Design review of a minibinder against a JAB domain-containing protein from unclassified Sphingomonas

The target is a JAB domain-containing protein from unclassified Sphingomonas, and the binder is a minibinder of 69 residues.

Target sequence: MAGALLTTRYELLDYLRQAMAFDTVESLRALFVNARRELIVEEEIARGSPAAVVVEPRQVLARALALAASGVILVHNHPSGDASPSPADRRFTQRLATAGDCLGIRLHDHLIVARGGTQAIEITTLSHS

Starting binder sequence: SKEDIAEILADMIVDLEEALEEAEEDDEDDEESRRKRRQMRRILARLYRAFDEFMRENFDWYPPGQLLQ

The predicted pose of the binder on its target:
Amino acid sequence: MAGALLTTRYELLDYLRQAMAFDTVESLRALFVNARRELIVEEEIARGSPAAVVVEPRQVLARALALAASGVILVHNHPSGDASPSPADRRFTQRLATAGDCLGIRLHDHLIVARGGTQAIEITTLSHS
Amino acid sequence: SKEDIAEILADMIVDLEEALEEAEEDDEDDEESRRKRRQMRRILARLYRAFDEFMRENFDWYPPGQLLQ
């Protein structure tokens, strides 16, 4: 998917929901963006396996640094059909967001897509005031 | 936790140091390889600065007003 062709948040989320919500395996994708929130690249970080839990915040952030990205949007699906975040989802998200802020890389969103809907995982930043 | 964030940053530094060492050992001398090594060095410097800043701010191991030199 070419970055410039998916320039609106709505078009991108609709595409991802259609591409991922009905998948029978869990996958995690990262959309790396520049300071103007323009898409640099979309990459699949992990796909359904027990090893998918080995995705660490440093893997995402190292890629963002290599791409000179200033932000990232994460999306994954729940094959169960329930978009509710797990405790592991929340912990990974918060660790990534906080470490990212140290590096000037903003985690803009972490979305879960499923047949039952889409949910955003809450992100709390230390610099929030 | 503060310890978790410090570990994430430190692990990124170690991983990049190892990658840069391997790239320098490869001794390829084309323009793409030189550009990649320069990029790795810039990222590593950025990581060092972020790590040092995080450690000073969160672990409070410097005396106030006496960190000159």
């Amino acid at each position: 998917m070419a970055g410039a062709l998916l320039t609106t948040r709505y078009e991108l989320l609709d595409y991802l929901r259609q591409a991922m919500a009905f998948d029978t395996v869990e996958s995690l994708r990262a959309l790396f963006v520049n300071a103007r929130r323009e898409l640099i690249v979309e990459e699949e970080i992990a796909r359904g396996s027990p090893a998918a839990v080995v995705v660490e915040p440093r893997q995402v952030l190292a890629r963002a640094l290599a791409l000179a990205a200033s932000g990232v949007i994460l999306v994954h699906n729940h094959p169960s059909g329930d978009a509710s975040p797990s405790p592991a989802d929340r912990r990974f998200t918060q660790r990534l967001a906080t470490a990212g802020d140290c590096l000037g890389i903003r985690l803009h969103d972490h979305l879960i897509v499923a047949r039952g809907g889409t949910q955003a995982i809450e992100i709390t930043t230390l610099s929030h005031s | 936790s503060k310890e978790d964030i410090a570990e994430i940053l430190a692990d990124m530094i170690v991983d990049l140091e190892e990658a840069l060492e391997e790239a320098e050992e490869d001794d390829e001398d084309d323009e793409e390889s030189r550009r990649k090594r320069r990029q790795m060095r810039r990222i590593l410097a950025r990581l060092y600065r972020a790590f040092d800043e995080f450690m000073r701010e969160n672990f409070d191991w410097y005396p106030p007003g006496q960190l000159l030199q």

Every structure and every binding outcome described here was computed; none was measured in a laboratory.

The first mutant carries the swap L9Y, in the binder's first helix. It is predicted to be severely damaging compared with the best design so far, which at this point is the starting design. L9 rests against C102 and L103 of the target. With Y9 the binder can no longer be placed with confidence, so the new contacts cannot be read. A likely reason is size: tyrosine is bulkier than leucine and also brings a polar hydroxyl to an apolar contact. The starting design stays in place.

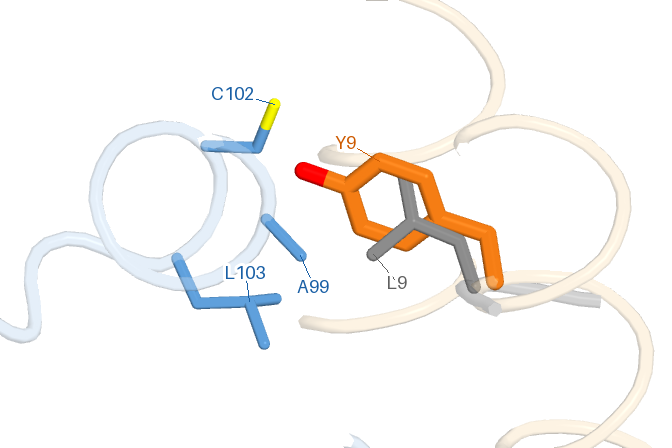
Close-up of L9Y, with the old side chain in gray, the new one in orange and the target's A99, C102 and L103 in blue; the mutant is laid onto the earlier design's pose. In every panel, a dashed line is a polar contact in that particular model; the text counts only contacts that most of the models share.

The next mutant is I8E, one position earlier on the same helix. It ranks far lower than the best design so far. I8 touches four target residues, P57, R58, R95 and A99, so it is a broad apolar contact. No trustworthy placement comes out for E8. Glutamate could in principle attract the two arginines, but it gives up the greasy surface that isoleucine offers P57 and A99, and that loss is the probable cause. The swap is not kept.

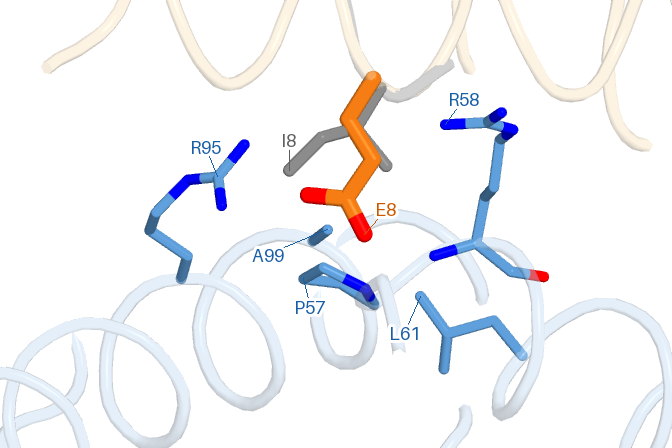
Close-up of I8E, laid onto the earlier design's pose, with the target's P57, R58, L61, R95 and A99.

Three swaps come together in the next mutant: I5F + D11Q on the first helix and R46S on the second. Together they are predicted to destabilize the complex strongly. In the best design so far, I5 sits against the target's T98 and A99, D11 only grazes R58, and R46 lies along L65 while its side chain hydrogen-bonds to the backbone of L103. The mutant's pose is too uncertain to show what replaces these contacts. Serine is too short to cover what arginine covers, which may contribute, but the three swaps cannot be separated. None is carried forward.

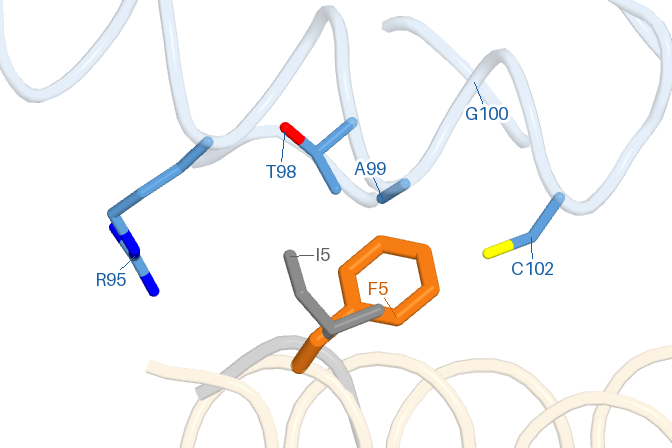
Close-up of I5F from the triple mutant, laid onto the earlier design's pose, with the target's R95, T98, A99, G100 and C102.

D15L changes a single residue further along the first helix. The mutant ranks lower than the best design so far, a plain loss rather than a collapse. D15 forms a salt bridge with the target's R58; L15 has only marginal contact with that arginine. The inference is simple: leucine has no charge to pair with R58, and its apolar surface does not make up for it. D15 remains.

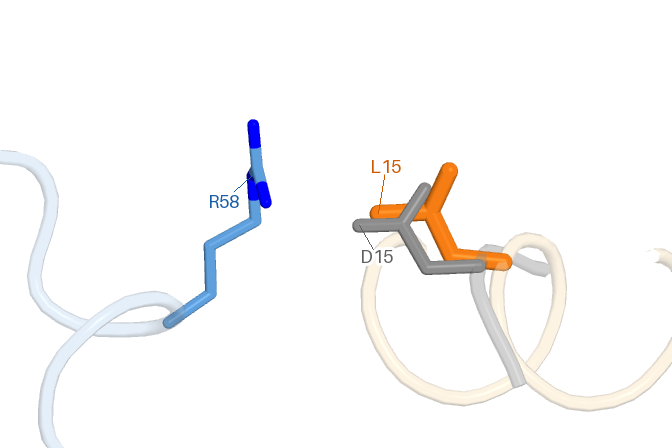
Close-up of D15L, with the target's R58.

The following mutant combines I5S + M12L on the first helix with L47F on the second. Predicted binding is reduced by a wide margin. I5 covers T98 and A99 of the target, M12 reaches R58, L61, A62 and L103, and L47 lies against L65 and L103. All three are apolar contacts, and the mutant gives no dependable pose in which to follow them. Serine's small polar side chain could hardly replace isoleucine, yet the result belongs to the set and not to any one swap. The best design so far is unchanged.

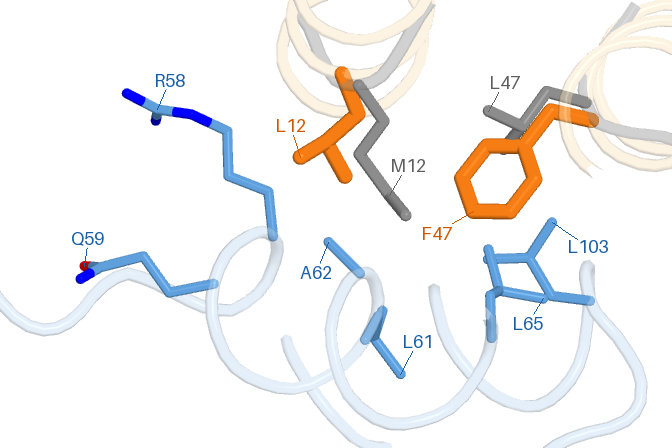
Close-up of M12L and L47F from the triple mutant, laid onto the earlier design's pose, with the target's R58, Q59, L61, A62, L65 and L103.

Another triple mutant joins L9W on the first helix to Q39I + A50W on the second. It is predicted to be highly damaging. L9 is the residue resting on C102 and L103, Q39 hydrogen-bonds through its side chain to the backbone of the target's A66, and A50 has slight contact with C102 and L103. The prediction does not settle on a pose for the mutant. Two small or medium residues become tryptophan, so crowding is a reasonable suspicion, and isoleucine cannot make Q39's side-chain hydrogen bond. Which swap matters most is unknown, and all three are dropped.

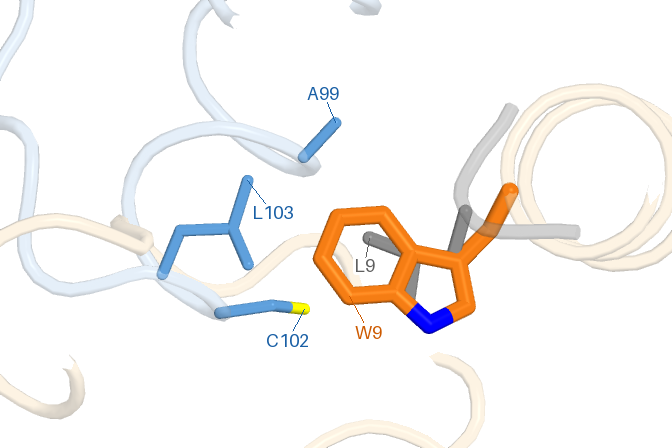
Close-up of L9W from the triple mutant, laid onto the earlier design's pose, with the target's A99, C102 and L103.

L9Q returns to position 9 alone. The mutant ranks far below the best design so far. L9 again starts from its contact with the target's C102 and L103, and Q9 leaves the binder without a confident placement. Glutamine is not much larger than leucine, so polarity is the more probable problem here: an amide is a poor substitute for an apolar side chain against L103. L9 is retained.

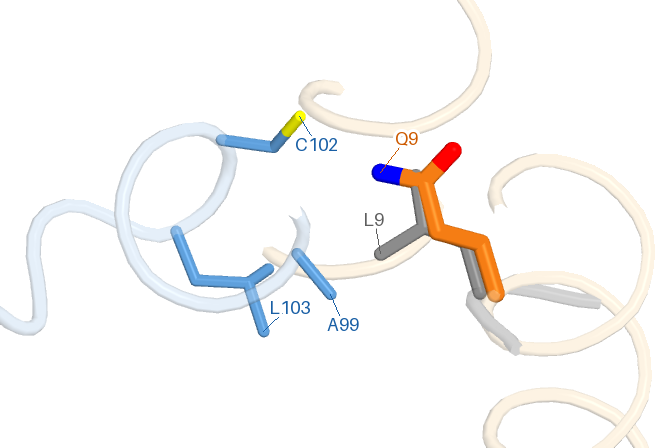
Close-up of L9Q, laid onto the earlier design's pose, with the target's A99, C102 and L103.

M12L is now tested on its own. It is predicted to be tolerated, with binding about the same as for the best design so far. M12 touches the target's R58, L61, A62 and L103; L12 keeps the first three and gives up L103, while the binder's I5 gains contact with R95. Leucine and methionine are both apolar and similar in size, which probably explains the near-equal result. Since it brings no gain, the swap is not adopted and M12 stays.

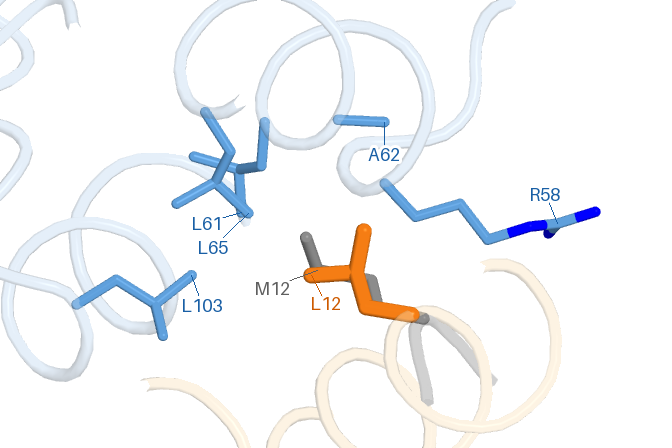
Close-up of M12L, with the target's R58, L61, A62, L65 and L103.

I8D places the shorter acid at position 8. Predicted binding is greatly reduced. This time the pose can be read. I8's contacts with P57, R58, R95 and A99 give way to a salt bridge between D8 and the target's R95. The binder's I5 also comes to rest on R95, and D11 forms a salt bridge with R58. Even with these new charged pairs the mutant loses heavily, which suggests that the apolar contact lost at position 8 is worth more than the charge pairing gained. I8 is kept.

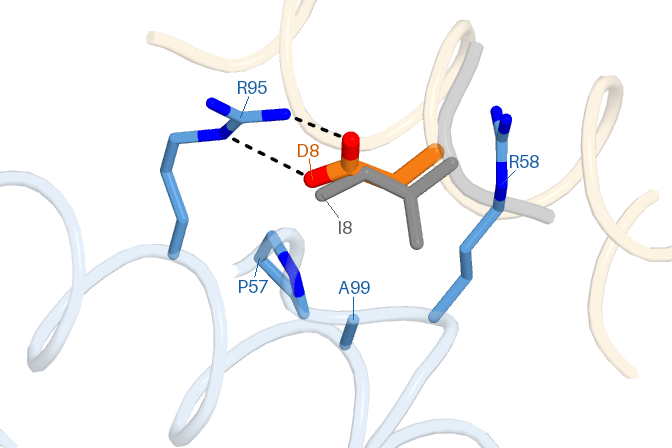
Close-up of I8D, with the target's P57, R58, R95 and A99.

I5Q swaps one residue near the start of the first helix. It is predicted to destabilize the complex severely. I5 lies against the target's T98 and A99, and once glutamine takes its place no reliable pose remains. The likely reason is polarity, since glutamine offers A99 a less apolar surface than isoleucine does. The best design so far keeps I5.

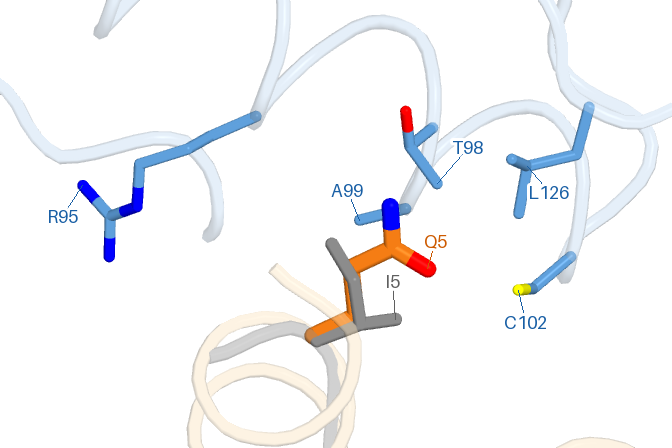
Close-up of I5Q, laid onto the earlier design's pose, with the target's R95, T98, A99, C102 and L126.

Three first-helix swaps, D4E + I5P + I8E, make up the next mutant. It ranks far lower. D4 has only a glancing contact with the target's R95, whereas I5 covers T98 and A99 and I8 spans P57, R58, R95 and A99. The mutant cannot be positioned with confidence. Proline is a poor fit within a helix, and I8E is already predicted to be very damaging alone, so the combined loss is unsurprising, though the shares of D4E and I5P remain unknown. Nothing is carried forward.

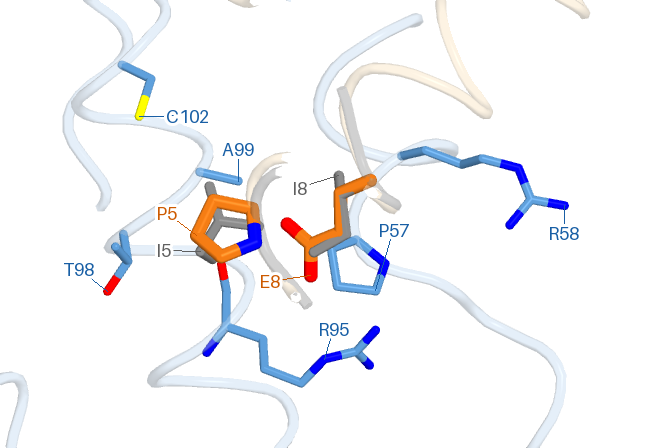
Close-up of I5P and I8E from the triple mutant, laid onto the earlier design's pose, with the target's P57, R58, R95, T98, A99 and C102.

L9E + D11E on the first helix and L47K on the second form another triple mutant. It is predicted to diminish binding drastically. L9 sits on the target's C102 and L103, L47 on L65 and L103, and D11 brushes R58. The pose of the mutant is not dependable. Two apolar residues facing L103 become charged, which plausibly spoils that patch, but the design does not show how the damage divides among the swaps. The best design so far stands.

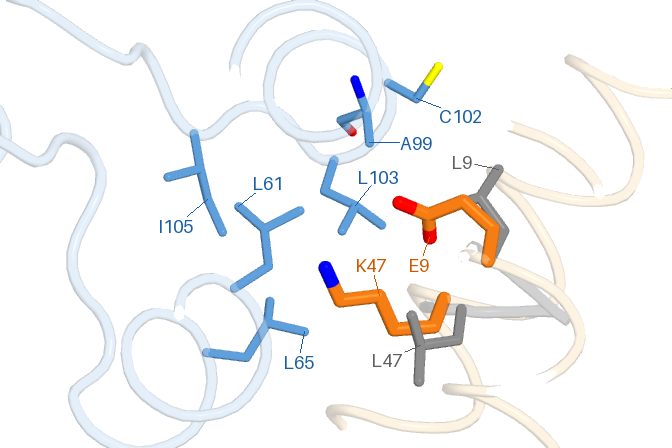
Close-up of L9E and L47K from the triple mutant, laid onto the earlier design's pose, with the target's L61, L65, A99, C102, L103 and I105.

The next mutant brings together D4E + D11N on the first helix and R46Y on the second. Predicted binding is reduced by a large amount. D4 and D11 each make slight contact with a target arginine, R95 and R58 respectively. R46 does more, lying along L65 and hydrogen-bonding to the backbone of L103. No confident arrangement emerges for the mutant. The change at R46 is the largest in chemistry, from a charged chain to an aromatic ring, but the contacts do not prove it responsible. All three residues stay as they were.

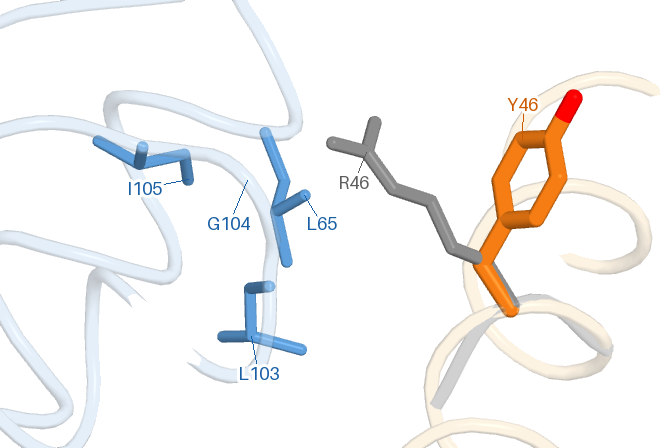
Close-up of R46Y from the triple mutant, laid onto the earlier design's pose, with the target's L65, L103, G104 and I105.

G65P lies in the loop that follows the second helix. It is predicted to be advantageous, ranking plainly higher than the best design so far. Neither G65 nor P65 makes lasting contact with the target, so the contacts do not explain the gain. One possible inference is that proline, being more rigid than glycine, steadies the tail of the binder. G65P is carried forward, and the design containing it becomes the best so far.

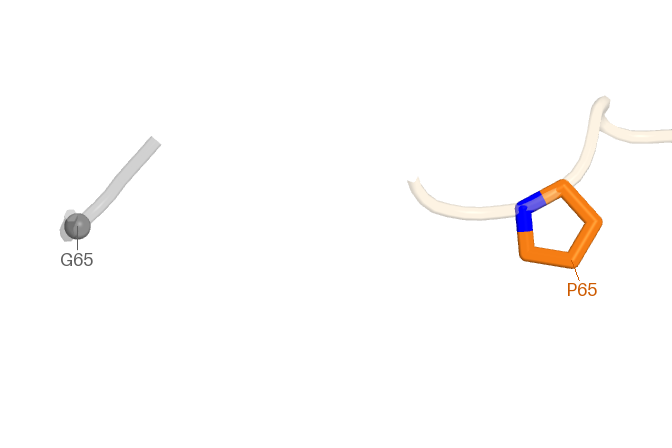
Close-up of G65P, with the old binder laid onto the new pose; no target residue is close enough to be drawn.

R46H + L47I + F54Y, all on the second helix, are added to that design. Together they are predicted to boost binding, again by a plain step. H46 keeps the side-chain hydrogen bond to the backbone of the target's L103 and now rests on L103 itself, where R46 had rested on L65. I47 holds the same neighbors as L47, namely L65 and L103, and Y54 stays against C102 as F54 did. The swaps largely conserve the interface, and nothing isolates which of them helps. All three are carried forward alongside G65P.

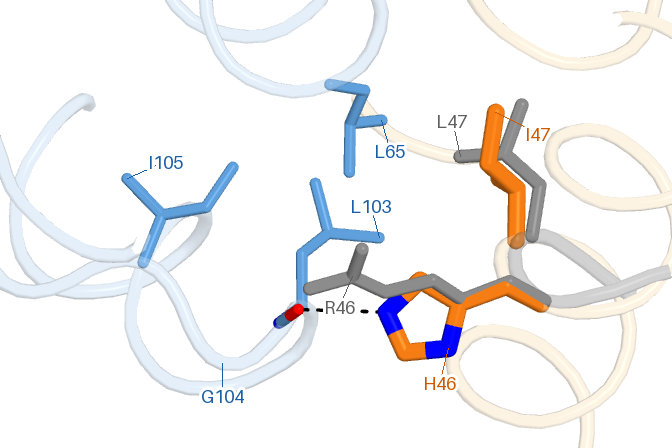
Close-up of R46H and L47I from the triple mutant, with the target's L65, L103, G104 and I105.

Y54A trims the new tyrosine to a methyl group. The mutant is predicted to be severely damaging. Y54 rests against the target's C102, and A54 has no lasting contact with the target. The effect spreads: the binder's I5 loses R95 and A99, and L9 loses C102, while D4 gains a salt bridge with R95. Loss of the large aromatic side chain is the probable cause, with the first helix losing some of its hold as well. Y54 remains.

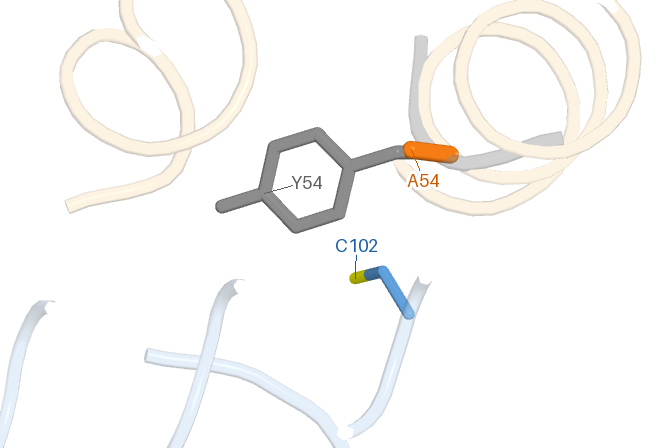
Close-up of Y54A, with the target's C102.

R42A is also on the second helix. Predicted binding is essentially unchanged. Neither R42 nor A42 has a lasting contact with the target, which fits the flat result: removing a long charged side chain costs little where it is not engaged. With no gain to bank, the best design so far keeps R42.

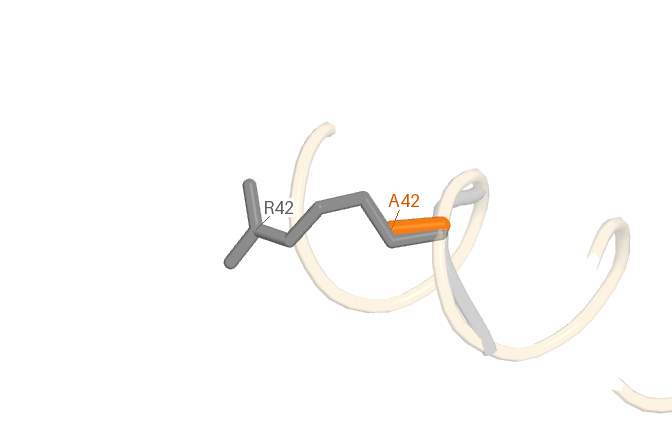
Close-up of R42A; no target residue is close enough to be drawn.

D11T + D15S on the first helix join Y54E on the second in one more mutant. It ranks far lower than the best design so far. In that design D11 rests on the target's R58, D15 holds a salt bridge with the same arginine, and Y54 covers C102. The mutant has no confidently predicted pose. It removes both acids near R58 and puts a charge in place of an aromatic ring, and either change could hurt; the trial cannot tell them apart. None of the three is kept.

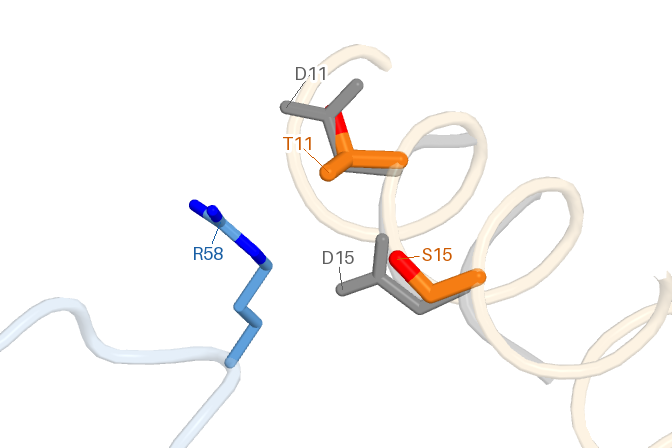
Close-up of D11T and D15S from the triple mutant, laid onto the earlier design's pose, with the target's R58.

That was the last trial. The overall best is the starting design with G65P + R46H + L47I + F54Y, predicted to rank far above the start, with a confidently predicted interface.

Final binder sequence: SKEDIAEILADMIVDLEEALEEAEEDDEDDEESRRKRRQMRRILAHIYRAFDEYMRENFDWYPPPQLLQ

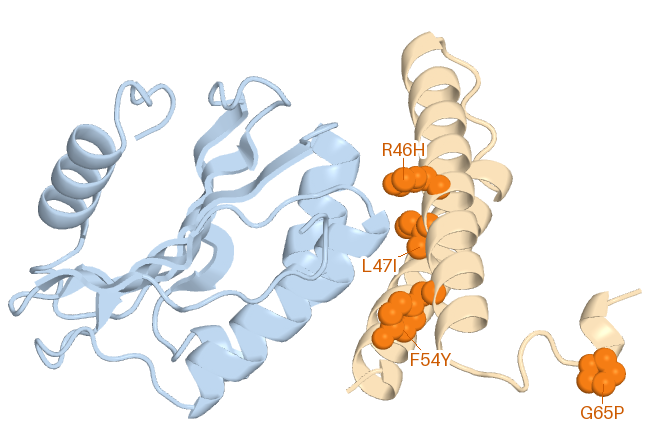
The whole final complex, with the target in pale blue, the binder in pale orange and the side chains that differ from the start as orange spheres.

What this target appears to want, as far as the predictions go, is an apolar stripe on the binder's first helix, bordered by acid. I5, I8 and L9 carry it, against T98, A99, P57, C102 and L103 of the target. The predictions favor medium-sized apolar side chains there. Polar or acidic swaps rank far lower at all three positions, and so does a larger aromatic at 9; the losses with phenylalanine, serine or proline at 5 came in combinations. Position 12 is more forgiving, since methionine and leucine score alike.

Next to the stripe, R58 favors an acid at position 15, where leucine is worse. D11 also lies near R58, but it was changed only in combinations, so its own value is open. An acid is not welcome everywhere near an arginine, as position 8 shows.

On the second helix, the predictions favor a large aromatic at 54 against C102; alanine there is very costly. Histidine at 46 and isoleucine at 47 belong to a favored combination, without proof of their separate worth. Q39 and I43 touch A66 and L65, but Q39 was changed only in company and I43 never. R42 looks free to vary, and proline at 65 is favored for reasons the contacts do not reveal.